The antibody covered a surface made of an exposed helix, the loop leading into it and the edge of a nearby strand, where acidic side chains lie beside a small hydrophobic patch. That surface belongs to a helix-turn-helix DNA binding domain protein from an unclassified Squashvirus. All the structures and binding effects here were predicted by computation, and none was measured.

The target, possibly one domain of the protein: MSMRSEIRAALTNSEPMTTDEIVIEVHRIGTPWKATSIRQEVGRMRSAGIITNLDRHPKYGNVEHQPCRYELAS

The starting antibody Fv: VH: QVQLQESGAELMKPGASVKLSCKTSGYNFKYYPMEWLKQRPGHGLEWVGEIEPLFGTTKYNEKFKGRATFTADTSSNMAYMQLSSLTTEDSAIYYCARGLTPNSYYLDYWGQGTSVTVSS VL: DIVMTQSPSSLSVSAGEKVTLSCKSSQSLLSSRKGTNDVAWYQQKPGQAPKLLIYGASTRASGVPDRFTGSGSGTDFTLTISSVQAEDLAVYYCQNYRTPPLTFGAGTKLELK

The predicted pose of the binder on its target:
């Protein structure tokens, strides 16, 4: 299975996920791709309009602010 | 088979700190969050918080934030909770329990519980 | 915080009777995205840790007997035991897992007459 298809599967009928949550789920249900590769593919899928970033929060307080969450685009 | 083994009972004085452990086996520890819960007679079950072991991400119930600290060691499959500034209100049974990530926080396997007694 | 309210607080019944336990949440537990209600039920026997019975309002965990049935939607949930057995003596908790903090009801204690 491709990395992209595994990311789609992780996001199917689920709550929106952060990139870290996507990495964990892809490793658990699929292939243990390098985390950096999964992060890059999530970025490509967002740019391609395949997934939507729900939280375009500012870069403030990375320590306390939640990271961006993603869901499959409708 | 999934097993969560908690550390033994603790007798503590007010103001001290305690560190509880949860040893896991039978599943891939780093892919599931570990939840911590407190149970006192008359107060039911309270969620203390969670740690996601792969990245070390934590969430704390505000009631315990600043006093509870979670860590995890993926090489030994151990989760830890440290609770500081103990009072008699902290006397309880503490459980570790496995959650499911990333979208399900029901608790499918539980440790046997660790009794903590704080007395003056 | 989502408040989980259980009733009754205790219940005494004869073996073989049907029992219905109520759990009400202060907010809807329905996840439209998952299509499920994020409520779980646990059984805690004396001296033991809680054991998962039901998740998603109505899905039985592995190994849970058919006599346990979860139902409900939104804010109103029930656990039904179709024919109570002696081994069912326990406290039953419902739990919110829709949003943190995870919150539990105060429990319903089931006793046999």
């Amino acid at each position: 299975m491709s990395m992209r298809s595994e990311i789609r599967a992780a996001l199917t009928n689920s709550e929106p996920m952060t990139t870290d949550e996507i990495v964990i789920e892809v490793h658990r249900i699929g292939t243990p791709w390098k985390a950096t590769s999964i992060r890059q593919e999530v970025g490509r899928m967002r740019s391609a309009g395949i997934i939507t970033n729900l939280d375009r929060h500012p870069k403030y307080g990375n320590v306390e602010h939640q990271p961006c969450r993603y869901e499959l685009a409708s | 088979q999934v097993q969560l083994q908690e550390s033994g009972a603790e007798l503590m004085k007010p103001g001290a700190s305690v560190k509880l452990s949860c040893k896991t086996s039978g599943y891939n520890f780093k892919y599931y969050p570990m939840e911590w819960l407190k149970q006192r007679p008359g107060h039911g079950l309270e969620w203390v918080g969670e740690i996601e072991p792969l990245f070390g991400t934590t969430k704390y119930n505000e009631k315990f934030k600043g006093r509870a600290t979670f860590t995890a060691d993926t090489s030994s499959n151990m989760a830890y909770m440290q609770l500081s500034s103990l009072t008699t209100e902290d006397s309880a049974i503490y459980y570790c329990a496995r959650g499911l990530t990333p979208n399900s926080y029901y608790l499918d396997y539980w440790g046997q519980g660790t009794s903590v007694t704080v007395s003056s | 915080d989502i408040v989980m309210t259980q009733s009754p607080s205790s219940l005494s019944v004869s073996a073989g009777e049907k029992v219905t336990l109520s759990c009400k949440s202060s907010q809807s537990l329905l996840s439209s995205r998952k299509g499920t209600n994020d409520v779980a039920w646990y059984q805690q026997k004396p001296g033991q840790a809680p054991k998962l019975l039901i998740y998603g309002a109505s899905t039985r965990a592995s190994g849970v007997p058919d006599r346990f049935t979860g139902s409900g939607s939104g804010t109103d949930f029930t656990l039904t035991i179709s024919s109570v057995q002696a081994e069912d003596l326990a406290v039953y908790y419902c739990q919110n897992y829709r949003t943190p903090p995870l919150t539990f009801g105060a429990g319903t204690k089931l006793e046999l007459k």

Numbering runs sequentially along each chain. Antibody residues are labelled heavy or light, and all others are the target's. At the start, the heavy chain lay along the helix from D20 to R28, while the light chain gathered around E15.

Round 1 changed heavy L to F at position 54 and heavy L to Y at position 100. The predicted effect was positive, and the pair entered the current lead. In CDR-H2, the leucine had touched only I24, whereas the phenylalanine also covered V23 and H27. Heavy Y100 grazed R28, where leucine had made no steady contact. Broader hydrophobic packing is a plausible explanation, though the two substitutions share the credit.

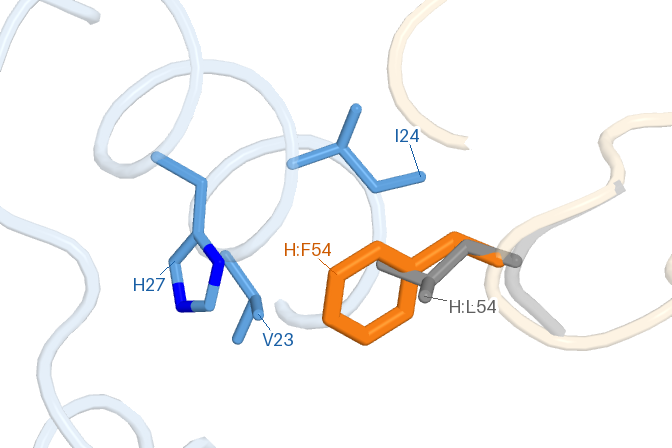
Heavy L to F at position 54 beside V23, I24 and H27, with the old side chain gray, the new one orange and target residues blue. Each close-up shows one of several predicted models, with close polar atoms joined by dashes; the discussion ignores those that don't recur across predictions.

Round 2 took heavy Y to T at position 31, with a neutral predicted effect, so the lead stood. Threonine rested against H27 and R28 as tyrosine had, and heavy P102 picked up E25. This CDR-H1 position apparently did not need a ring.

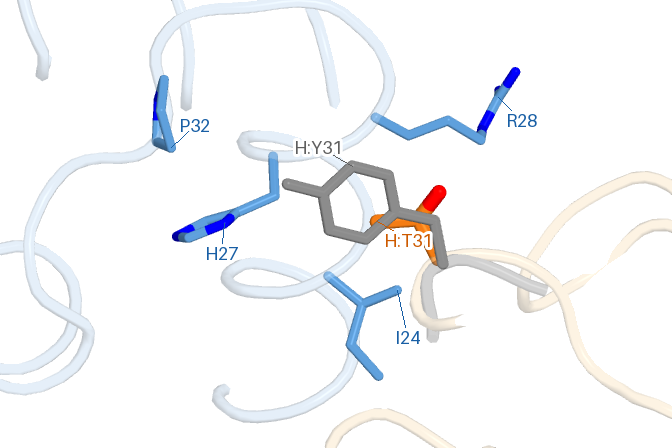
Heavy Y to T at position 31, near H27 and R28.

For heavy F to N at position 54, in round 3, the predicted effect was strongly negative. Asparagine kept I24 but let go of V23 and H27. A small polar amide is probably a poor cover for this largely nonpolar patch.

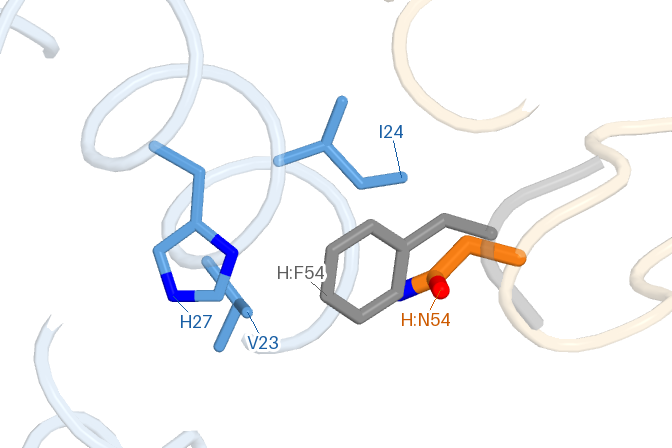
Heavy F to N at position 54, with V23, I24 and H27.

In round 4, light R to Y at position 33 had a positive predicted effect and was carried forward. The arginine, in CDR-L1, had touched S14 and P16 and formed a salt bridge with E71. Tyrosine packed against all three and E15, and hydrogen-bonded to E71, while heavy T101 reached R28. A ring lying along the loop seems to have been worth more than an exposed charge pair.

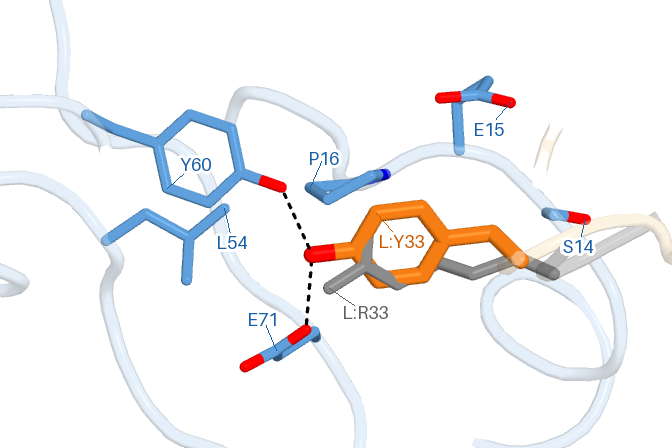
Light R to Y at position 33, with S14, E15, P16 and E71.

Round 5 paired heavy Y to S at position 31 with light Y to S at position 33, and the predicted effect was negative. Heavy S31 kept R28 but lost H27. Light S33 hydrogen-bonded to E15 and the S14 backbone but gave up the ring's packing and its bond to E71. New hydrogen bonds apparently did not repay the surface lost at the two sites.

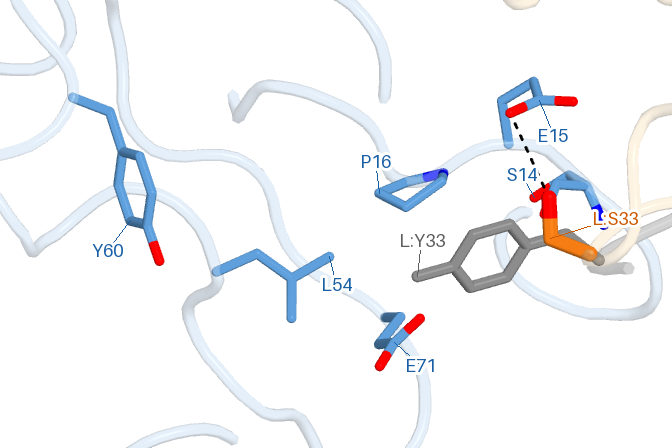
Light Y to S at position 33, with S14, E15, P16 and E71.

Light S to R at position 31 followed in round 6, with a large negative predicted effect. The serine's hydrogen bond to E15 became a salt bridge, but light R98 lost its own bridge to that glutamate. The longer side chain may simply have displaced a partner that was already well placed.

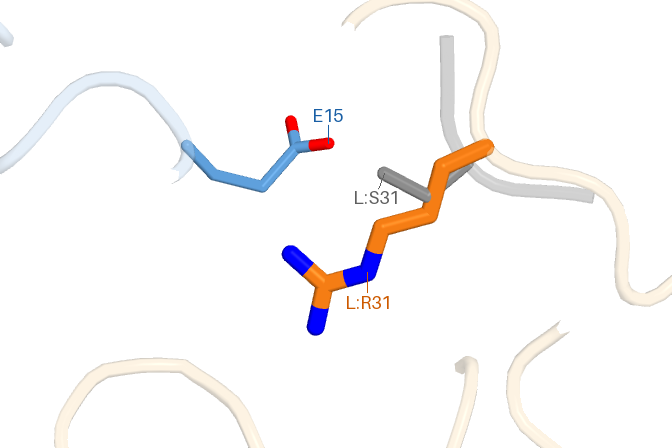
Light S to R at position 31 beside E15, with the old binder laid onto the new pose.

Round 7 tried light Y to W at position 33. Its predicted effect was neutral, and tyrosine stayed. Tryptophan retained E15, P16 and the hydrogen bond to E71, leaving S14 and reaching P58, while light P100 met K59. Either aromatic hydrogen-bond donor seemed to suit the site.

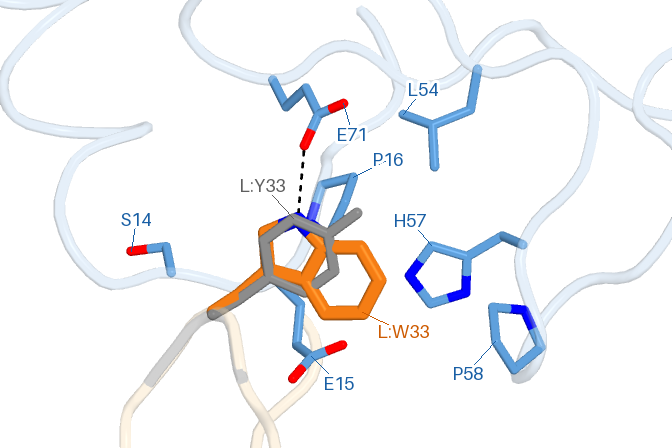
Light Y to W at position 33, with E15, P16, P58 and E71.

When round 8 changed heavy F to H at position 55, the predicted effect was sharply negative. Phenylalanine had packed against D20, V23 and I24, and histidine lost V23. The smaller, more polar ring likely matched the hydrophobic patch less well.

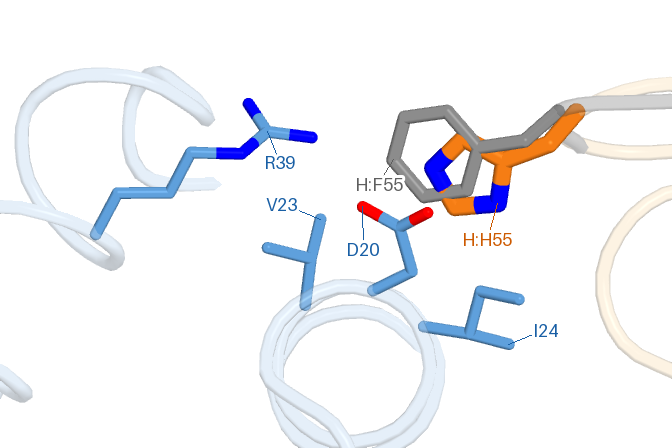
Heavy F to H at position 55, with D20, V23 and I24.

Round 9 combined heavy N to Y at position 103 with light K to N at position 34, for a strongly negative predicted effect. Heavy Y103, in CDR-H3, left E15 for M17 and E25, hydrogen-bonding to the latter. Light N34 only brushed the loop where lysine had packed against S14 and E15, and light Y33 lost E71. Both substitutions loosened the hold on E15, which may explain the result.

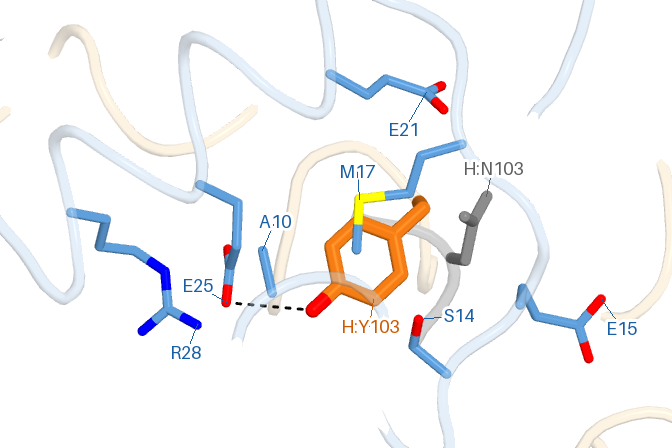
Heavy N to Y at position 103, with E15, M17 and E25.

Round 10 brought heavy F to Y at position 55 and light D to F at position 38. The predicted effect was negative by a wide margin. Heavy Y55 lost V23. Light F38 replaced a like charge near E15 with a packing contact, but light K34 lost E15 and light Y33 lost its bond to E71. Any relief from repulsion may have been outweighed by crowding these neighbours.

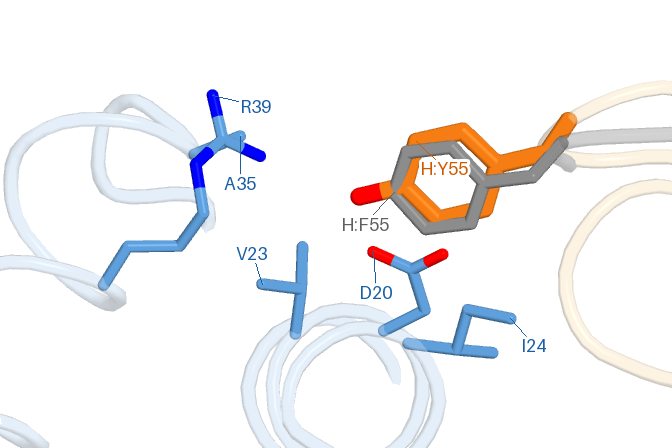
Heavy F to Y at position 55, with D20, V23 and I24.

In round 11, heavy Y to W at position 31 and heavy Y to D at position 32 together had a large negative predicted effect. The tryptophan kept R28 but not H27. The aspartate made no steady contact, although its charge might seem to suit R28, where tyrosine had packed. This end of the helix appeared to reward close contact more than nearby charge.

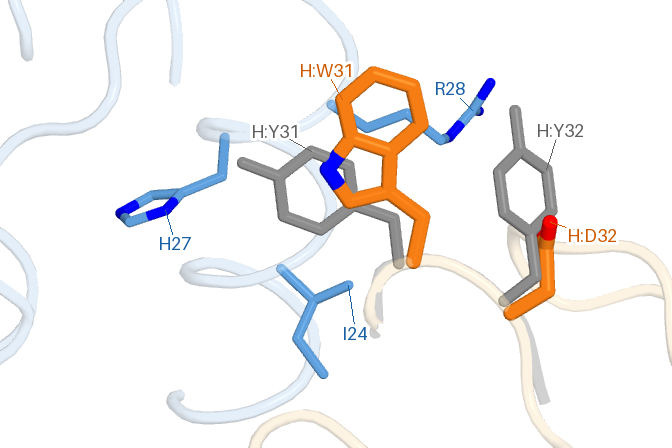
Heavy Y to W at position 31 and Y to D at position 32, with H27 and R28.

Heavy F to Y at position 54 and light Y to S at position 33 made up round 12, whose predicted effect was strongly negative. Light S33 again traded ring packing and E71 for hydrogen bonds to the loop. Heavy Y54 kept the same partners as phenylalanine, so the contacts do not explain why this pair fell further than the one in round 5.

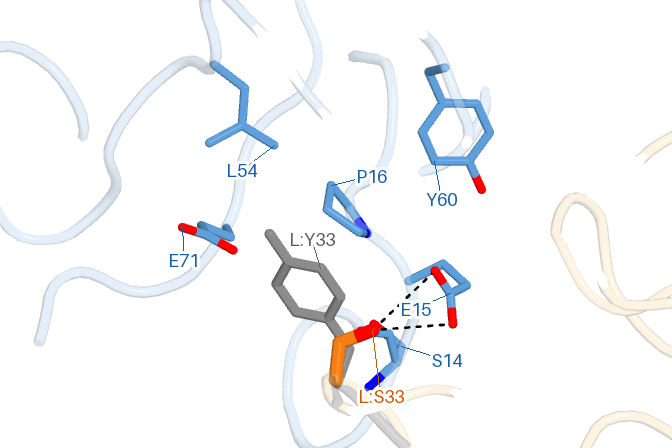
Light Y to S at position 33, with S14, E15, P16 and E71.

Round 13 changed heavy N to S at position 103, and the predicted effect was neutral, leaving the lead as it was. Serine touched E15 as asparagine had, though heavy T101 slipped off R28. A small polar side chain seemed sufficient here.

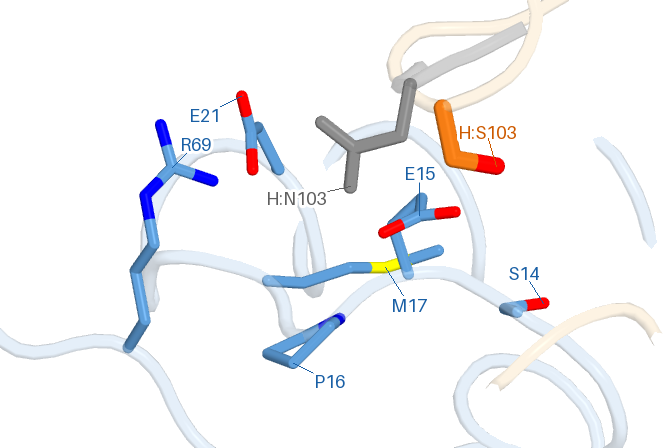
Heavy N to S at position 103, near S14, E15 and M17.

Round 14 took heavy T to S at position 101 and heavy P to V at position 102. With a positive predicted effect, the pair joined the current lead. Heavy S101 kept R28. Proline had packed against E21, while valine added I24, E25 and a backbone hydrogen bond to E25, and heavy N103 gained M17. Replacing proline frees a backbone NH and may have let CDR-H3 settle against the helix, though neither substitution was tested alone.

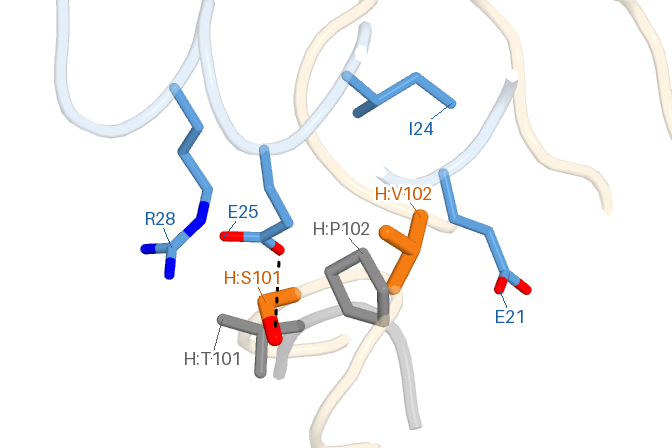
Heavy T to S at position 101 and P to V at position 102, with E21, I24, E25 and R28.

In round 15, heavy F to Y at position 55 on its own had a neutral predicted effect and was not kept. Tyrosine gave up V23, and heavy V102 lost packing against E25, but a new hydrogen bond to R39 perhaps compensated. This casts suspicion on light F38 in round 10, although that round used an earlier lead and lacked the R39 bond.

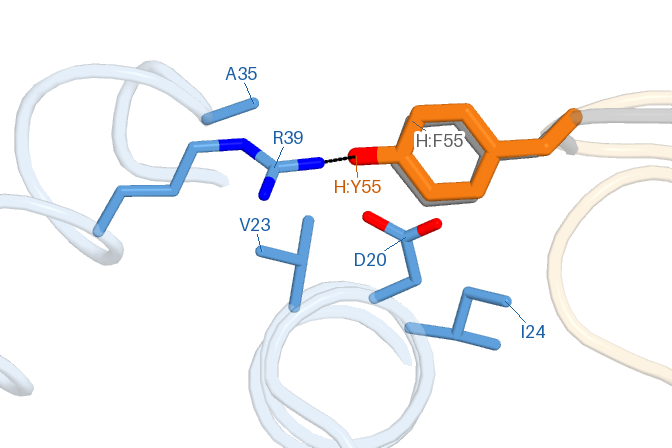
Heavy F to Y at position 55, with V23, I24 and R39.

Round 16 combined heavy K to A at position 30 with heavy F to Y at position 55. The predicted effect was again neutral, and the lead was unchanged. Heavy Y55 repeated its trade, and alanine, like lysine, merely skimmed I24, suggesting that heavy position 30 contributed little.

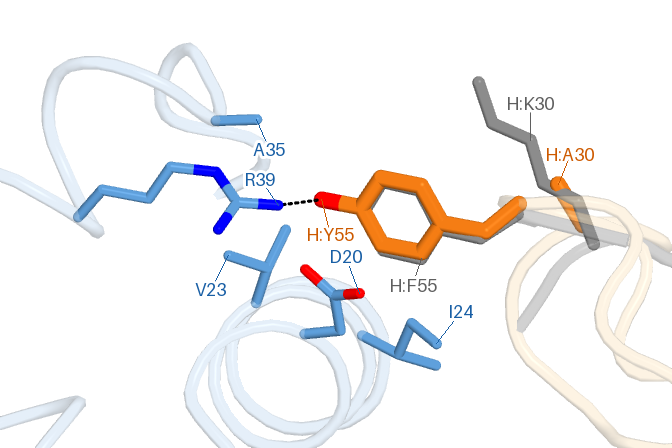
Heavy K to A at position 30 and F to Y at position 55, with I24 and R39.

For round 17, heavy N to G at position 103 and light K to L at position 34, the predicted effect was heavily negative. Asparagine had touched S14, E15 and M17 and hydrogen-bonded to the E15 backbone, whereas glycine held nothing steadily. Light L34 packed against N13 and S14 but left E15, and contacts with E25, R28 and E71 weakened too. As in round 9, losing both partners of E15 probably unsettled the wider interface.

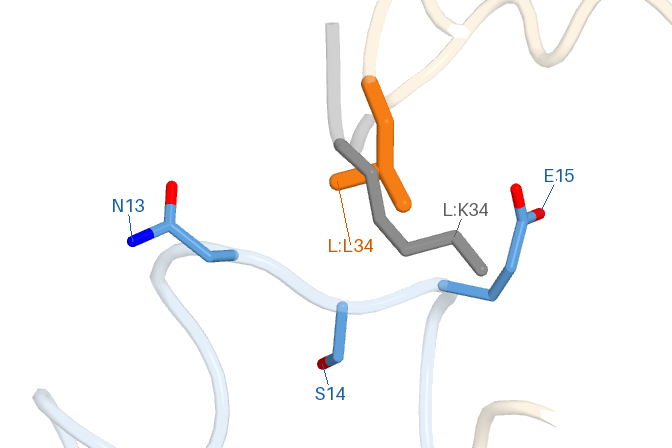
Light K to L at position 34, with N13, S14 and E15.

The best design was therefore the lead from round 14, carrying heavy F54, Y100, S101 and V102 and light Y33. Its modelled interface was confident, and the predicted effect relative to the start was strongly positive.

Its sequence: VH: QVQLQESGAELMKPGASVKLSCKTSGYNFKYYPMEWLKQRPGHGLEWVGEIEPFFGTTKYNEKFKGRATFTADTSSNMAYMQLSSLTTEDSAIYYCARGYSVNSYYLDYWGQGTSVTVSS VL: DIVMTQSPSSLSVSAGEKVTLSCKSSQSLLSSYKGTNDVAWYQQKPGQAPKLLIYGASTRASGVPDRFTGSGSGTDFTLTISSVQAEDLAVYYCQNYRTPPLTFGAGTKLELK

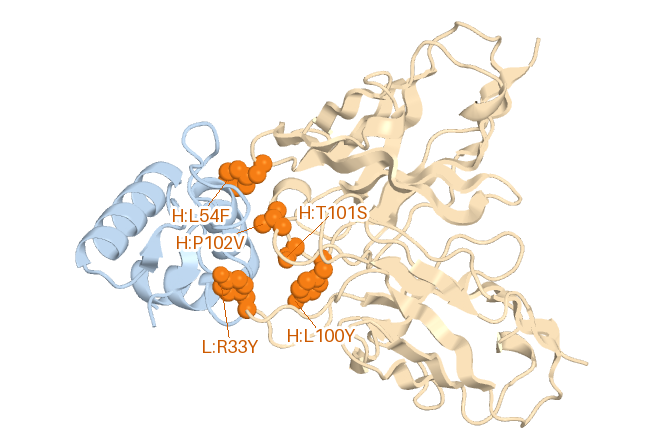
The whole final complex, with the target pale blue, the binder pale orange and side chains that differ from the start as orange spheres.

Along the helix, the predictions favor large aromatic rings over V23 and I24: phenylalanine at heavy 54, and phenylalanine or tyrosine at heavy 55, rather than asparagine and histidine respectively. They favor heavy V102, alongside S101, lying against E21, I24 and E25, and retaining heavy Y32 and Y100 against R28. At the loop, they favor an aromatic hydrogen-bond donor at light 33 spanning P16 and E71. Around E15, they favor keeping light S31, K34 and R98, with asparagine or serine at heavy 103. They argue against arginine at light 31 and, less certainly, against bulk at light 38 or replacing heavy N103 and light K34 together.